The target is HTH marR-type domain-containing protein.

Target sequence: MISESATLGALVRHLIECLDGEVEKSYEAQGLAWRPRYTPVLRALMELGPASIKTVALKIGISHSAVSQTVSQMTREGLVELRKGDDGRERILVLTAKTQVMVPELQRHWLAVNAAADQLDAELSAPLSSIVREALAALDARRFGERISAAAASLPSRDRE

Starting binder sequence: SLSEEEREERVQRRLLQNFFFEVFPEEYLKMRKRARREHGSDLFSEEQLKELIKKVKREKPEAEEVLKKVLEGASGEEFERLKKV

Folding the sequences together gives this model.
Amino acid sequence: MISESATLGALVRHLIECLDGEVEKSYEAQGLAWRPRYTPVLRALMELGPASIKTVALKIGISHSAVSQTVSQMTREGLVELRKGDDGRERILVLTAKTQVMVPELQRHWLAVNAAADQLDAELSAPLSSIVREALAALDARRFGERISAAAASLPSRDRE
Amino acid sequence: SLSEEEREERVQRRLLQNFFFEVFPEEYLKMRKRARREHGSDLFSEEQLKELIKKVKREKPEAEEVLKKVLEGASGEEFERLKKV
């Protein structure tokens, strides 16, 4: 049940849980040993080819350490490996055969997830994906921290009673 | 700026190249150096891909089933030619 008084942050968190929780269950139901957090790494490698963790992190737009943690987990599950590059110091991330054979099924699954998201958008008074894109563009233009600071400056001073 | 078809073709080519890196890491790196020198790109030419397919069939027949699955995910005139190698 969703609280009628929930904040924006709480509502967004709950929405993400409803979406990603069900996507994770859908991987399990299809017998796919996959987690939603692996998908950005896979998509980056599909666009870049074999690449270093640094290059993947730049492509995804998250920290090197966050990608490294995900890669560690994927490696333990036999989904990726790190190999030597041209000079032996470069470590290059490669998809294993296990992951390679999963790709067509993962891509079909992503199409189904996208179609379900499109249906959800169509049921609403306005497409949620469009509103989220607008919000992200607004936050890129003026970061949320700046908006918080401006709001805090407008608050009344503490009472001098 | 790339069309959706061109982006998809690049993804399919990179998945095939990832397979070759796993199976023939030294030959992959050699081919990448060649592609960078000749084309300024990590994308392999059709000729390089054909050479690697032939090498798999000759030297790693146990990997042919995975290669077939990777190629089955690809479409387009180039990949239809590669499937025939």
């Amino acid at each position: 049940m969703i609280s009628e008084s929930a904040t924006l942050g709480a509502l967004v968190r709950h929405l993400i849980e409803c979406l990603d929780g069900e996507v994770e269950k859908s991987y399990e139901a299809q017998g796919l040993a996959w987690r939603p957090r692996y998908t950005p790494v896979l998509r980056a490698l599909m666009e870049l080819g074999p690449a270093s963790i640094k290059t993947v992190a730049l492509k995804i737009g998250i920290s090197h350490s966050a990608v490294s943690q995900t890669v560690s987990q994927m490696t333990r599950e036999g989904l990726v490996e790190l190999r030597k590059g041209d000079d032996g110091r470069e470590r290059i991330l490669v998809l294993t055969a296990k992951t390679q054979v999963m790709v067509p099924e993962l891509q079909r699954h992503w199409l189904a997830v996208n179609a379900a998201a499109d249906q959800l958008d169509a049921e609403l008074s306005a497409p949620l994906s469009s509103i989220v894109r607008e919000a992200l563009a607004a936050l890129d233009a003026r970061r949320f921290g700046e908006r918080i600071s401006a709001a805090a400056a407008s608050l009344p001073s503490r009472d001098r009673e | 700026s790339l069309s959706e078809e061109e982006r998809e073709e690049r993804v399919q080519r990179r998945l095939l190249q990832n397979f070759f890196f796993e199976v023939f890491p030294e030959e992959y790196l050699k081919m990448r150096k060649r592609a960078r020198r000749e084309h300024g790109s990590d994308l392999f030419s059709e000729e390089q891909l054909k050479e690697l397919i032939k090498k798999v069939k000759r030297e790693k027949p146990e990997a042919e089933e995975v290669l077939k699955k990777v190629l089955e995910g690809a479409s387009g005139e180039e990949f239809e030619r590669l499937k025939k190698v």

Every structure and binding outcome here is computed rather than measured.

## Step 1: Arg32 to Pro

Problem: Arg32, in the binder's second helix, forms a salt bridge with target Asp86. Should we consider Arg32 to Pro a downgrade from the starting design, our first reference?

Solution: Yes, a large predicted downgrade. No reliable bound structure emerges, plausibly because proline both removes the charge and disrupts the helix.

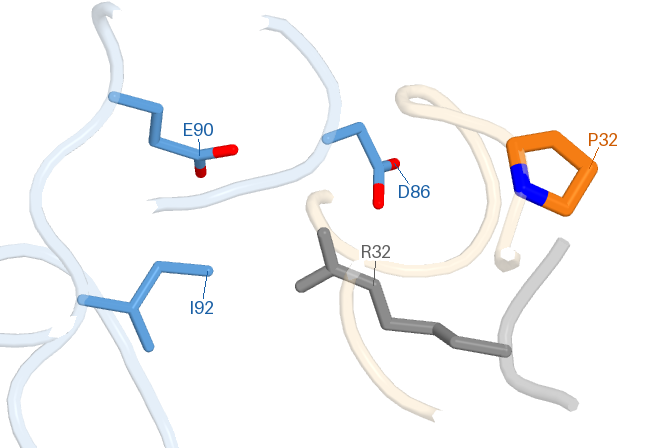
Arg32 to Pro overlaid on the reference pose, with the old side chain gray, the new one orange and target Asp86, Glu90 and Ile92 blue. Each close-up shows one of several predicted models, with close polar atoms joined by dashes; only those that persist from model to model count as bonds in the text.

## Step 2: Arg14 to Glu

Problem: In the binder's first helix, Arg14 lies against target Glu47, Leu48 and Gly49, hydrogen bonding to the backbone of the first two. Would Arg14 to Glu tighten or loosen the grip?

Solution: Likely neither, by prediction, so the reference stands. Glutamate still touches Leu48 and Gly49, while binder Arg10 picks up a bond to the Glu47 backbone. Arg14's hydrogen bonds appear dispensable.

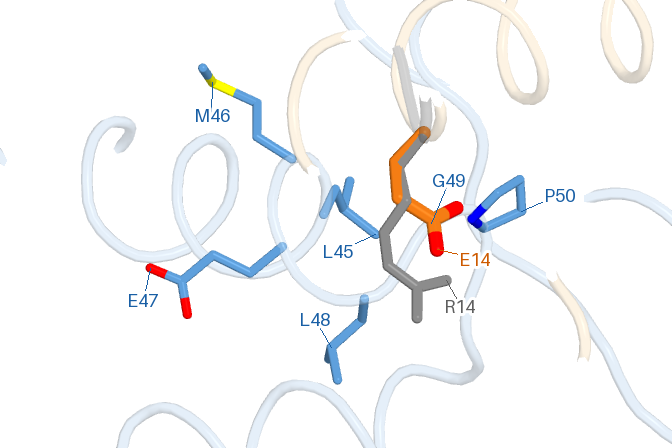
Arg14 to Glu beside target Glu47, Leu48 and Gly49.

## Step 3: Pro25 to Tyr

Problem: Pro25, in the binder's second helix, only grazes target Arg83. What's the verdict on Pro25 to Tyr?

Solution: Unfavourable, with much weaker predicted binding. The complex cannot be modelled with confidence; perhaps proline shapes the start of this helix, or tyrosine is too bulky.

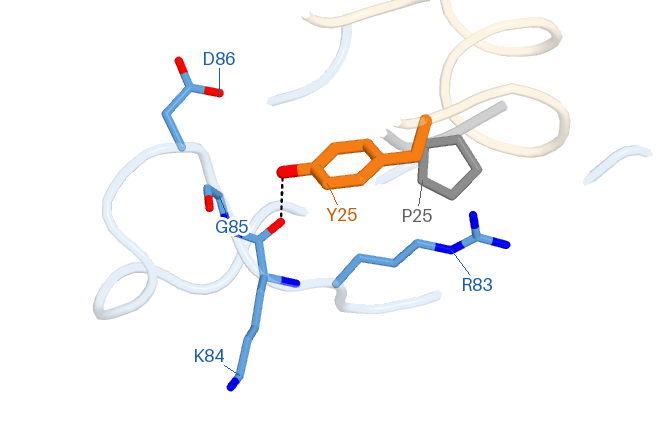
Pro25 to Tyr near target Arg83, Lys84, Gly85 and Asp86.

## Step 4: Glu22 to Val

Problem: Glu22, in the binder's first helix, touches target Thr96 and Ala97 and hydrogen bonds to the Ala97 backbone, while its own backbone bonds to target Arg83. How does Glu22 to Val affect recognition?

Solution: Predicted recognition improves, and this becomes the reference. Valine keeps the Arg83 bond and trades the other contacts for target Val94, suggesting that a nonpolar side chain suits this strand.

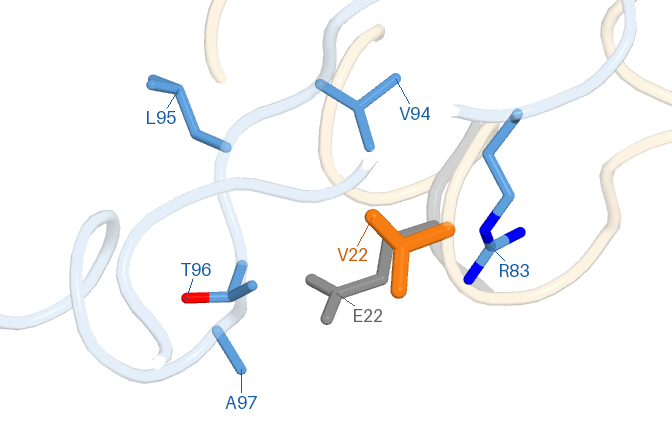
Glu22 to Val with target Arg83, Val94, Thr96 and Ala97.

## Step 5: Leu29 to Glu

Problem: Leu29, in the binder's second helix, rests on Gly85 in a target loop. What would you expect Leu29 to Glu to do to binding?

Solution: It is expected to weaken it greatly, and no dependable pose is found. A negative charge near target Asp86 may be repelled.

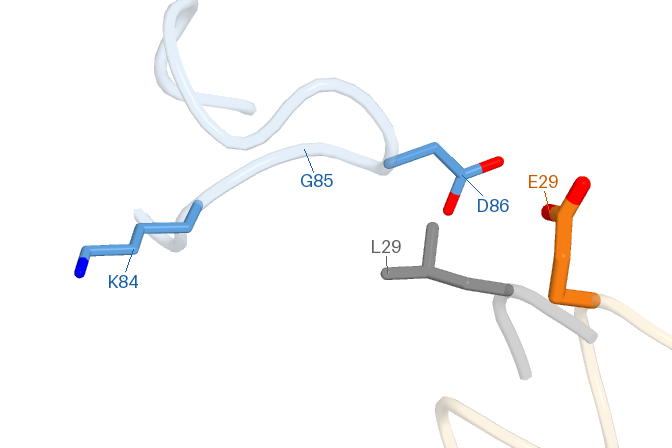
Leu29 to Glu near target Lys84, Gly85 and Asp86.

## Step 6: Asn18 to Ala

Problem: Asn18, in the binder's first helix, touches target Leu95 and Gln100, hydrogen bonding to the Leu95 backbone and to Gln100. Is Asn18 to Ala bad news?

Solution: Yes, predicted binding suffers badly, and the binder's placement becomes uncertain. A methyl side chain can make neither hydrogen bond, which probably costs the interface an anchor.

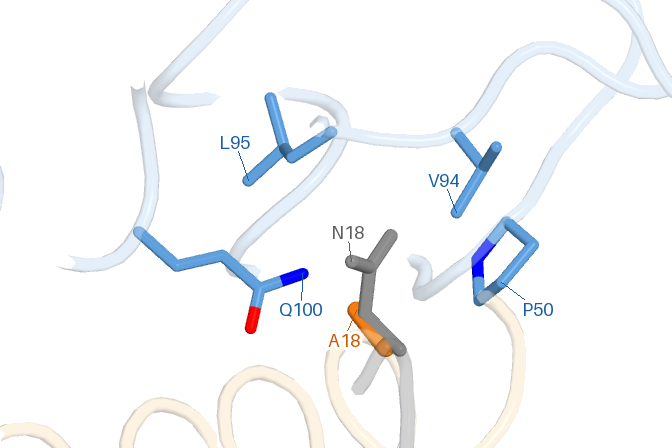
Asn18 to Ala with target Pro50, Val94, Leu95 and Gln100.

## Step 7: Tyr28 to Phe and Lys33 to His

Problem: On the binder's second helix, Tyr28 brushes target Pro50 and Lys33 brushes target Asp86. Is Tyr28 to Phe with Lys33 to His a downgrade from the reference?

Solution: Yes, a predicted downgrade. Phenylalanine sits against Pro50, while histidine makes no lasting contact. Losing a positive charge near Asp86 may matter, but the two effects cannot be separated.

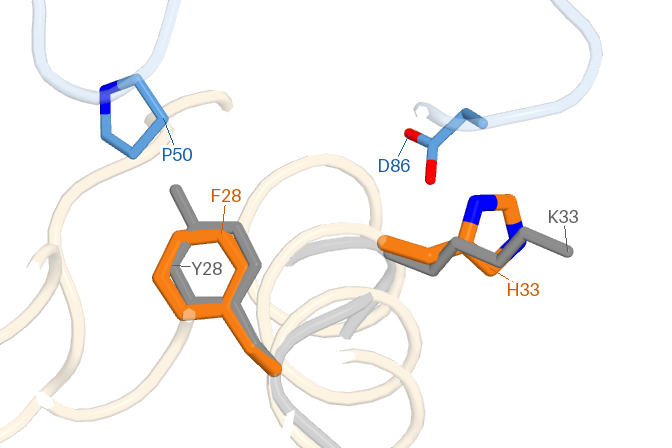
Tyr28 to Phe and Lys33 to His with target Pro50 and Asp86.

## Step 8: Asn18 to Gly and Val66 to Ala

Problem: Binder Asn18 bonds to target Leu95 and Gln100, and Val66, in the binder's fourth helix, touches target Ala97. Would Asn18 to Gly with Val66 to Ala tighten or loosen the grip?

Solution: Loosen it sharply, the prediction says, leaving no trustworthy pose. Glycine lacks the amide and may destabilise the helix, though Val66 to Ala could contribute.

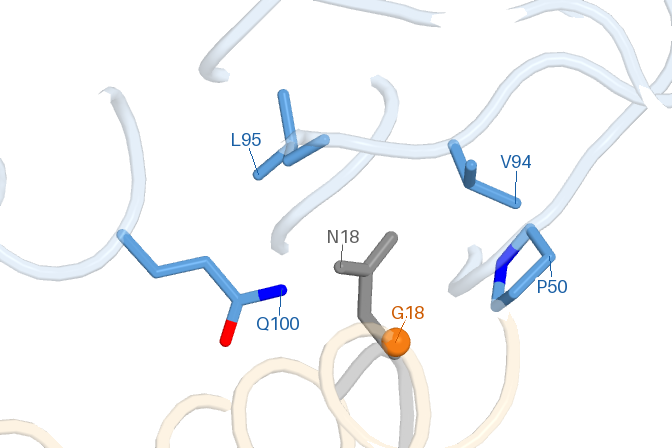
Asn18 to Gly with target Pro50, Val94, Leu95 and Gln100.

## Step 9: Arg14 to Met

Problem: Binder Arg14 still lies along target Glu47, Leu48 and Gly49, with its hydrogen bonds to the target backbone. What's the verdict on Arg14 to Met?

Solution: Favourable: predicted binding improves, giving a new reference. Methionine lies against Leu48 and Gly49, and binder Asn18 gains contact with target Pro50. Glutamate touches the same pair without benefit, so nonpolar character may be what helps.

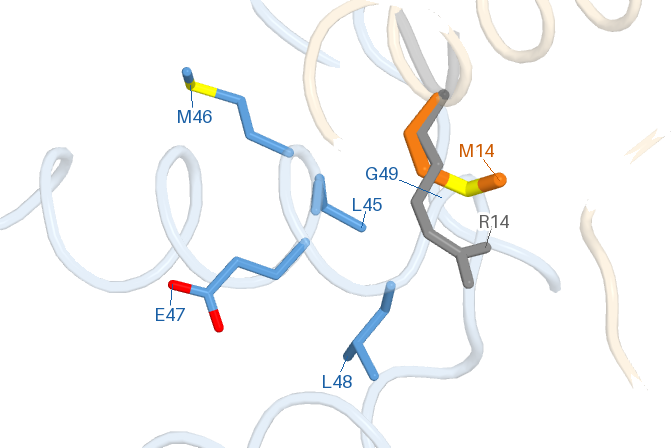
Arg14 to Met beside target Glu47, Leu48 and Gly49.

## Step 10: Leu29 to Tyr

Problem: Binder Leu29 now touches target Gly85 and Asp86. What does Leu29 to Tyr do to recognition?

Solution: Predicted recognition suffers. Tyrosine keeps both contacts, but binder Asn18 loses target Pro50, and binder Phe21 loses its backbone bond to target Arg83. The larger ring may nudge the binder out of position.

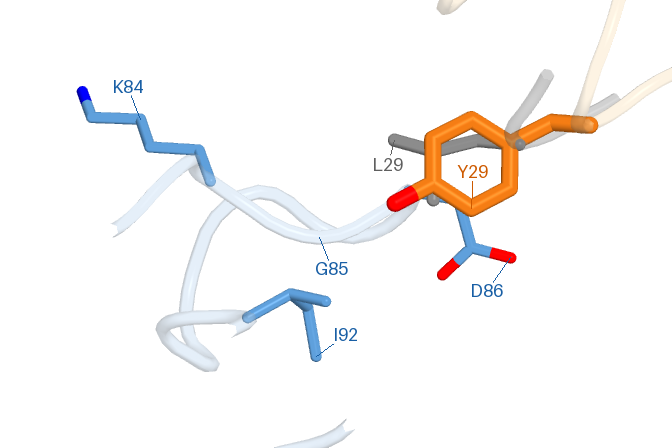
Leu29 to Tyr near target Gly85, Asp86 and Ile92.

## Step 11: Leu15 to Ile

Problem: Leu15, in the binder's first helix, nestles against target Met46 and Val103, and its backbone bonds to target Gln100. What, if anything, should Leu15 to Ile do to binding?

Solution: Weaken it greatly, according to the prediction. Isoleucine retains only Met46, although binder Asn18 gains target Val94 and binder Lys33 gains target Asp86. Branching closer to the backbone probably fits this patch poorly.

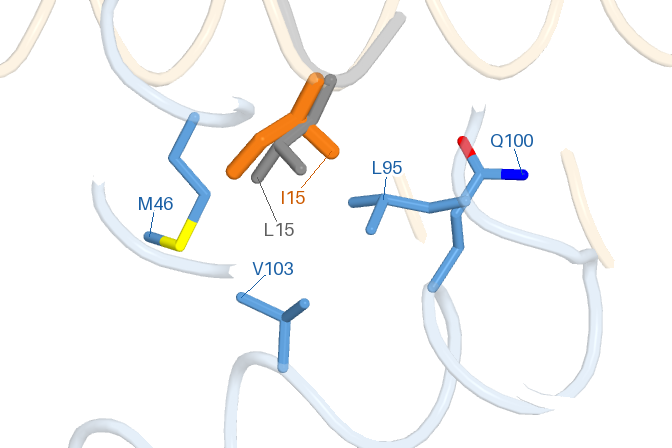
Leu15 to Ile with target Met46, Gln100 and Val103.

## Step 12: Arg10 to Asn and Leu15 to Trp

Problem: On the binder's first helix, Arg10 skims target Glu47, while Leu15 meets target Met46, Gln100 and Val103. Is Arg10 to Asn with Leu15 to Trp bad news?

Solution: Yes, predicted binding falls steeply. Asn10 has no stable contact; tryptophan keeps leucine's partners and adds target Leu95. However, binder Phe19 loses its backbone bond to Gln100, and binder Lys69 leaves target Val101. Crowding is plausible, but neither mutation is tested alone.

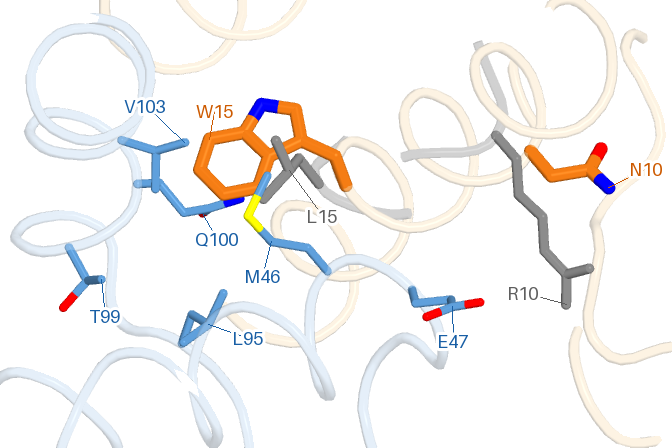
Arg10 to Asn and Leu15 to Trp with target Met46, Glu47, Leu95, Gln100 and Val103.

## Step 13: Asn18 to Met

Problem: Binder Asn18 touches target Pro50 and bonds to target Leu95 and Gln100. Should Asn18 to Met count as a downgrade?

Solution: Yes, a severe predicted downgrade. Methionine touches those residues plus target Leu45, Gly49 and Val94, but makes neither hydrogen bond. Binder Leu15 and Phe21 lose their backbone bonds to the target, and binder Leu29 leaves target Gly85. Extra packing apparently cannot replace well-placed polar groups.

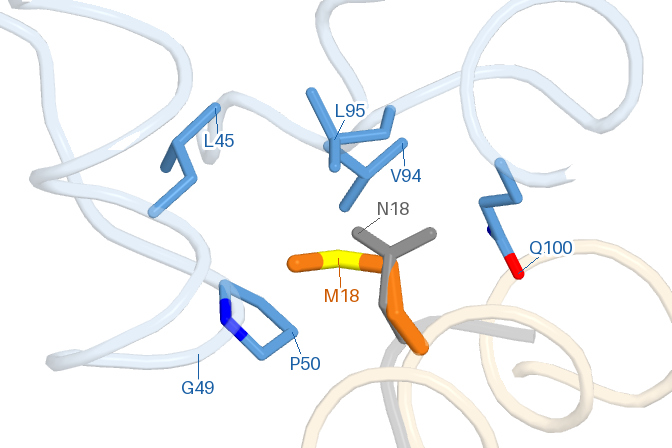
Asn18 to Met among target Leu45, Pro50, Leu95 and Gln100.

## Step 14: Asn18 to Ser and Leu29 to Glu

Problem: Binder Asn18 meets target Pro50, Leu95 and Gln100; binder Leu29 meets target Gly85 and Asp86. Would Asn18 to Ser with Leu29 to Glu tighten or loosen the grip?

Solution: The predicted grip loosens drastically, with no convincing bound arrangement. Leu29 to Glu does that alone, so we learn little about serine.

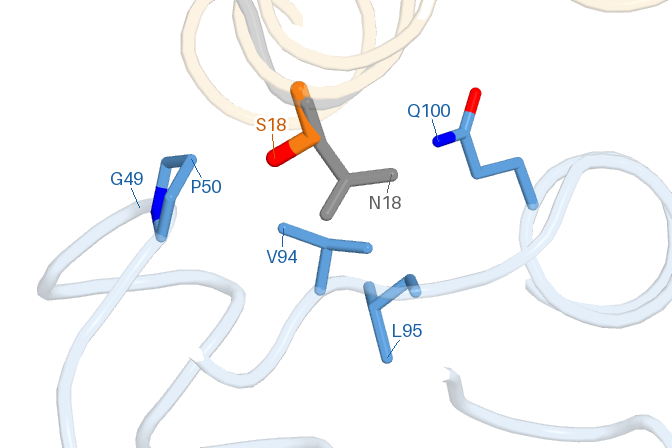
Asn18 to Ser with target Pro50, Leu95 and Gln100.

## Step 15: Val66 to Lys

Problem: Binder Val66 now makes only glancing contact with target Ala97 and Val101. What's the verdict on Val66 to Lys?

Solution: Neutral: predicted binding is about the same, and the reference stays. Lysine grazes Ala97, and binder Lys69 loses Val101. The position seems peripheral enough to tolerate a charge.

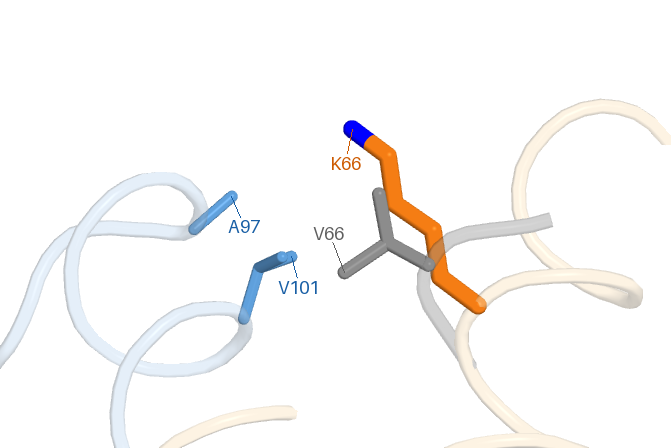
Val66 to Lys near target Ala97 and Val101.

## Step 16: Asn18 to Val

Problem: Recall binder Asn18's contact with target Pro50 and its bonds to target Leu95 and Gln100. How does Asn18 to Val affect recognition?

Solution: Predicted recognition suffers heavily, and no pose can be trusted. Valine is close to asparagine in size, so its branched shape and missing amide are the likely causes.

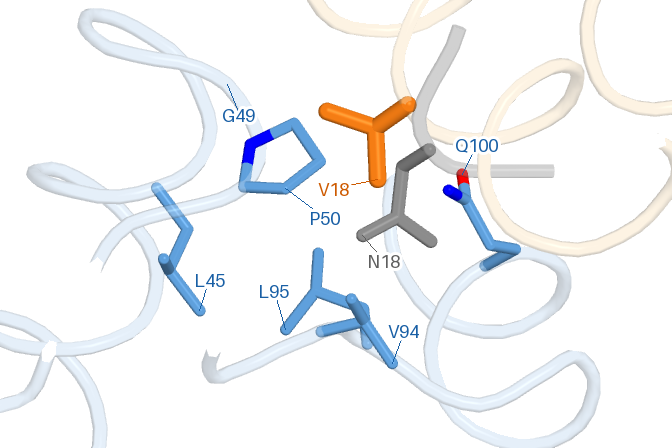
Asn18 to Val with target Pro50, Leu95 and Gln100.

## Step 17: Val22 to Leu and Arg34 to Lys

Problem: Binder Val22 now holds only its backbone bond to target Arg83, and Arg34, in the binder's second helix, has no persistent target contact. What would you expect from Val22 to Leu with Arg34 to Lys?

Solution: Stronger binding is predicted, and both mutations enter the reference. Leucine keeps the bond and reaches target Val94, Leu95 and Thr96, although binder Leu15 loses target Met46 and binder Lys69 loses target Val101. Lys34 finds no steady partner, so leucine's reach is the likelier explanation, but this step does not isolate it.

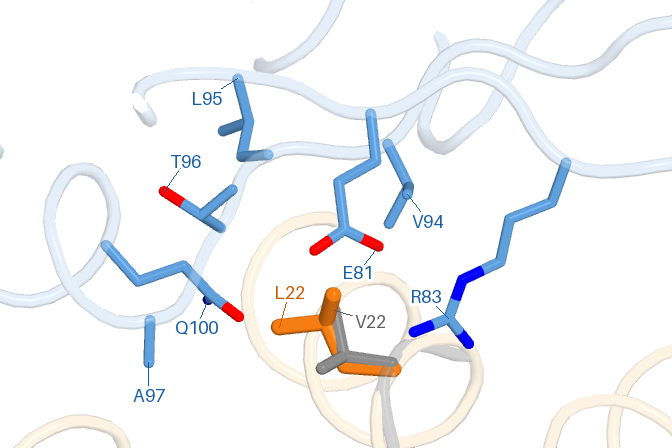
Val22 to Leu with target Arg83, Val94, Leu95 and Thr96.

## Step 18: Asn18 to Gln

Problem: Binder Asn18 still touches target Pro50 and bonds to target Leu95 and Gln100. Frankly, is Asn18 to Gln bad news?

Solution: Yes, predicted binding suffers. Glutamine bonds to the backbones of target Leu45 and Leu95 and touches target Gly49, Pro50 and Val94. Both it and binder Leu15 lack the Gln100 bond, and binder Leu22 shifts from Leu95 to target Ala97. Keeping an amide may explain why this loss is milder than the others here, while the extra length probably misplaces it.

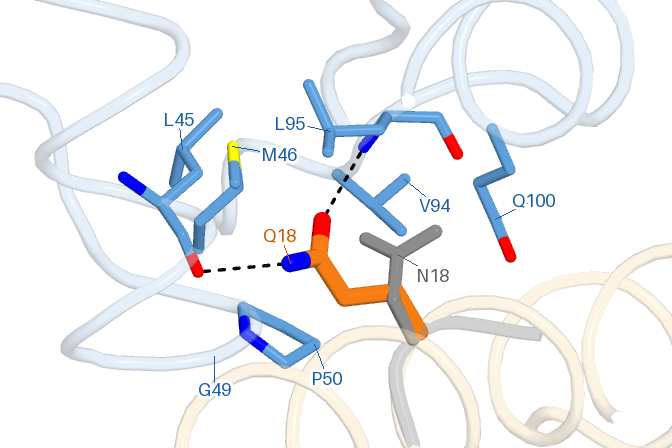
Asn18 to Gln among target Leu45, Pro50, Leu95 and Gln100.

## What the target wants

The best design comes from step 17 and carries Arg14 to Met, Glu22 to Leu (by way of Val) and Arg34 to Lys. It is predicted to bind far better than the start, with a confidently modelled interface.

Final binder sequence: SLSEEEREERVQRMLLQNFFFLVFPEEYLKMRKKARREHGSDLFSEEQLKELIKKVKREKPEAEEVLKKVLEGASGEEFERLKKV

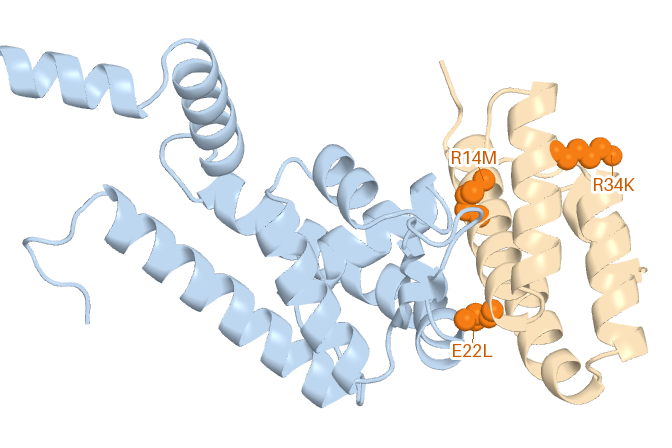
The final complex, with the target pale blue, the binder pale orange and side chains that differ from the start as orange spheres.

The predictions favour a first binder helix that surrounds one precise polar anchor with nonpolar side chains. The anchor is Asn18, bonded to the target's Leu95 backbone and Gln100. Around it, they prefer methionine at 14 against target Leu48 and Gly49, leucine at 15 against target Val103, and an aliphatic residue at 22, probably leucine, against target Val94. Binder Val11 and Phe21 also supply packing, though neither is varied.

On the binder's second helix, they favour keeping Pro25, Leu29 against target Gly85, and a positive Arg32, which finally pairs with target Asp86 and Glu90. They argue against replacing Asn18, and against isoleucine at 15, tyrosine at 25, glutamate or tyrosine at 29, and proline at 32. Larger side chains deserve particular caution when their added contacts come at the cost of hydrogen bonds to target Arg83, Leu95 or Gln100.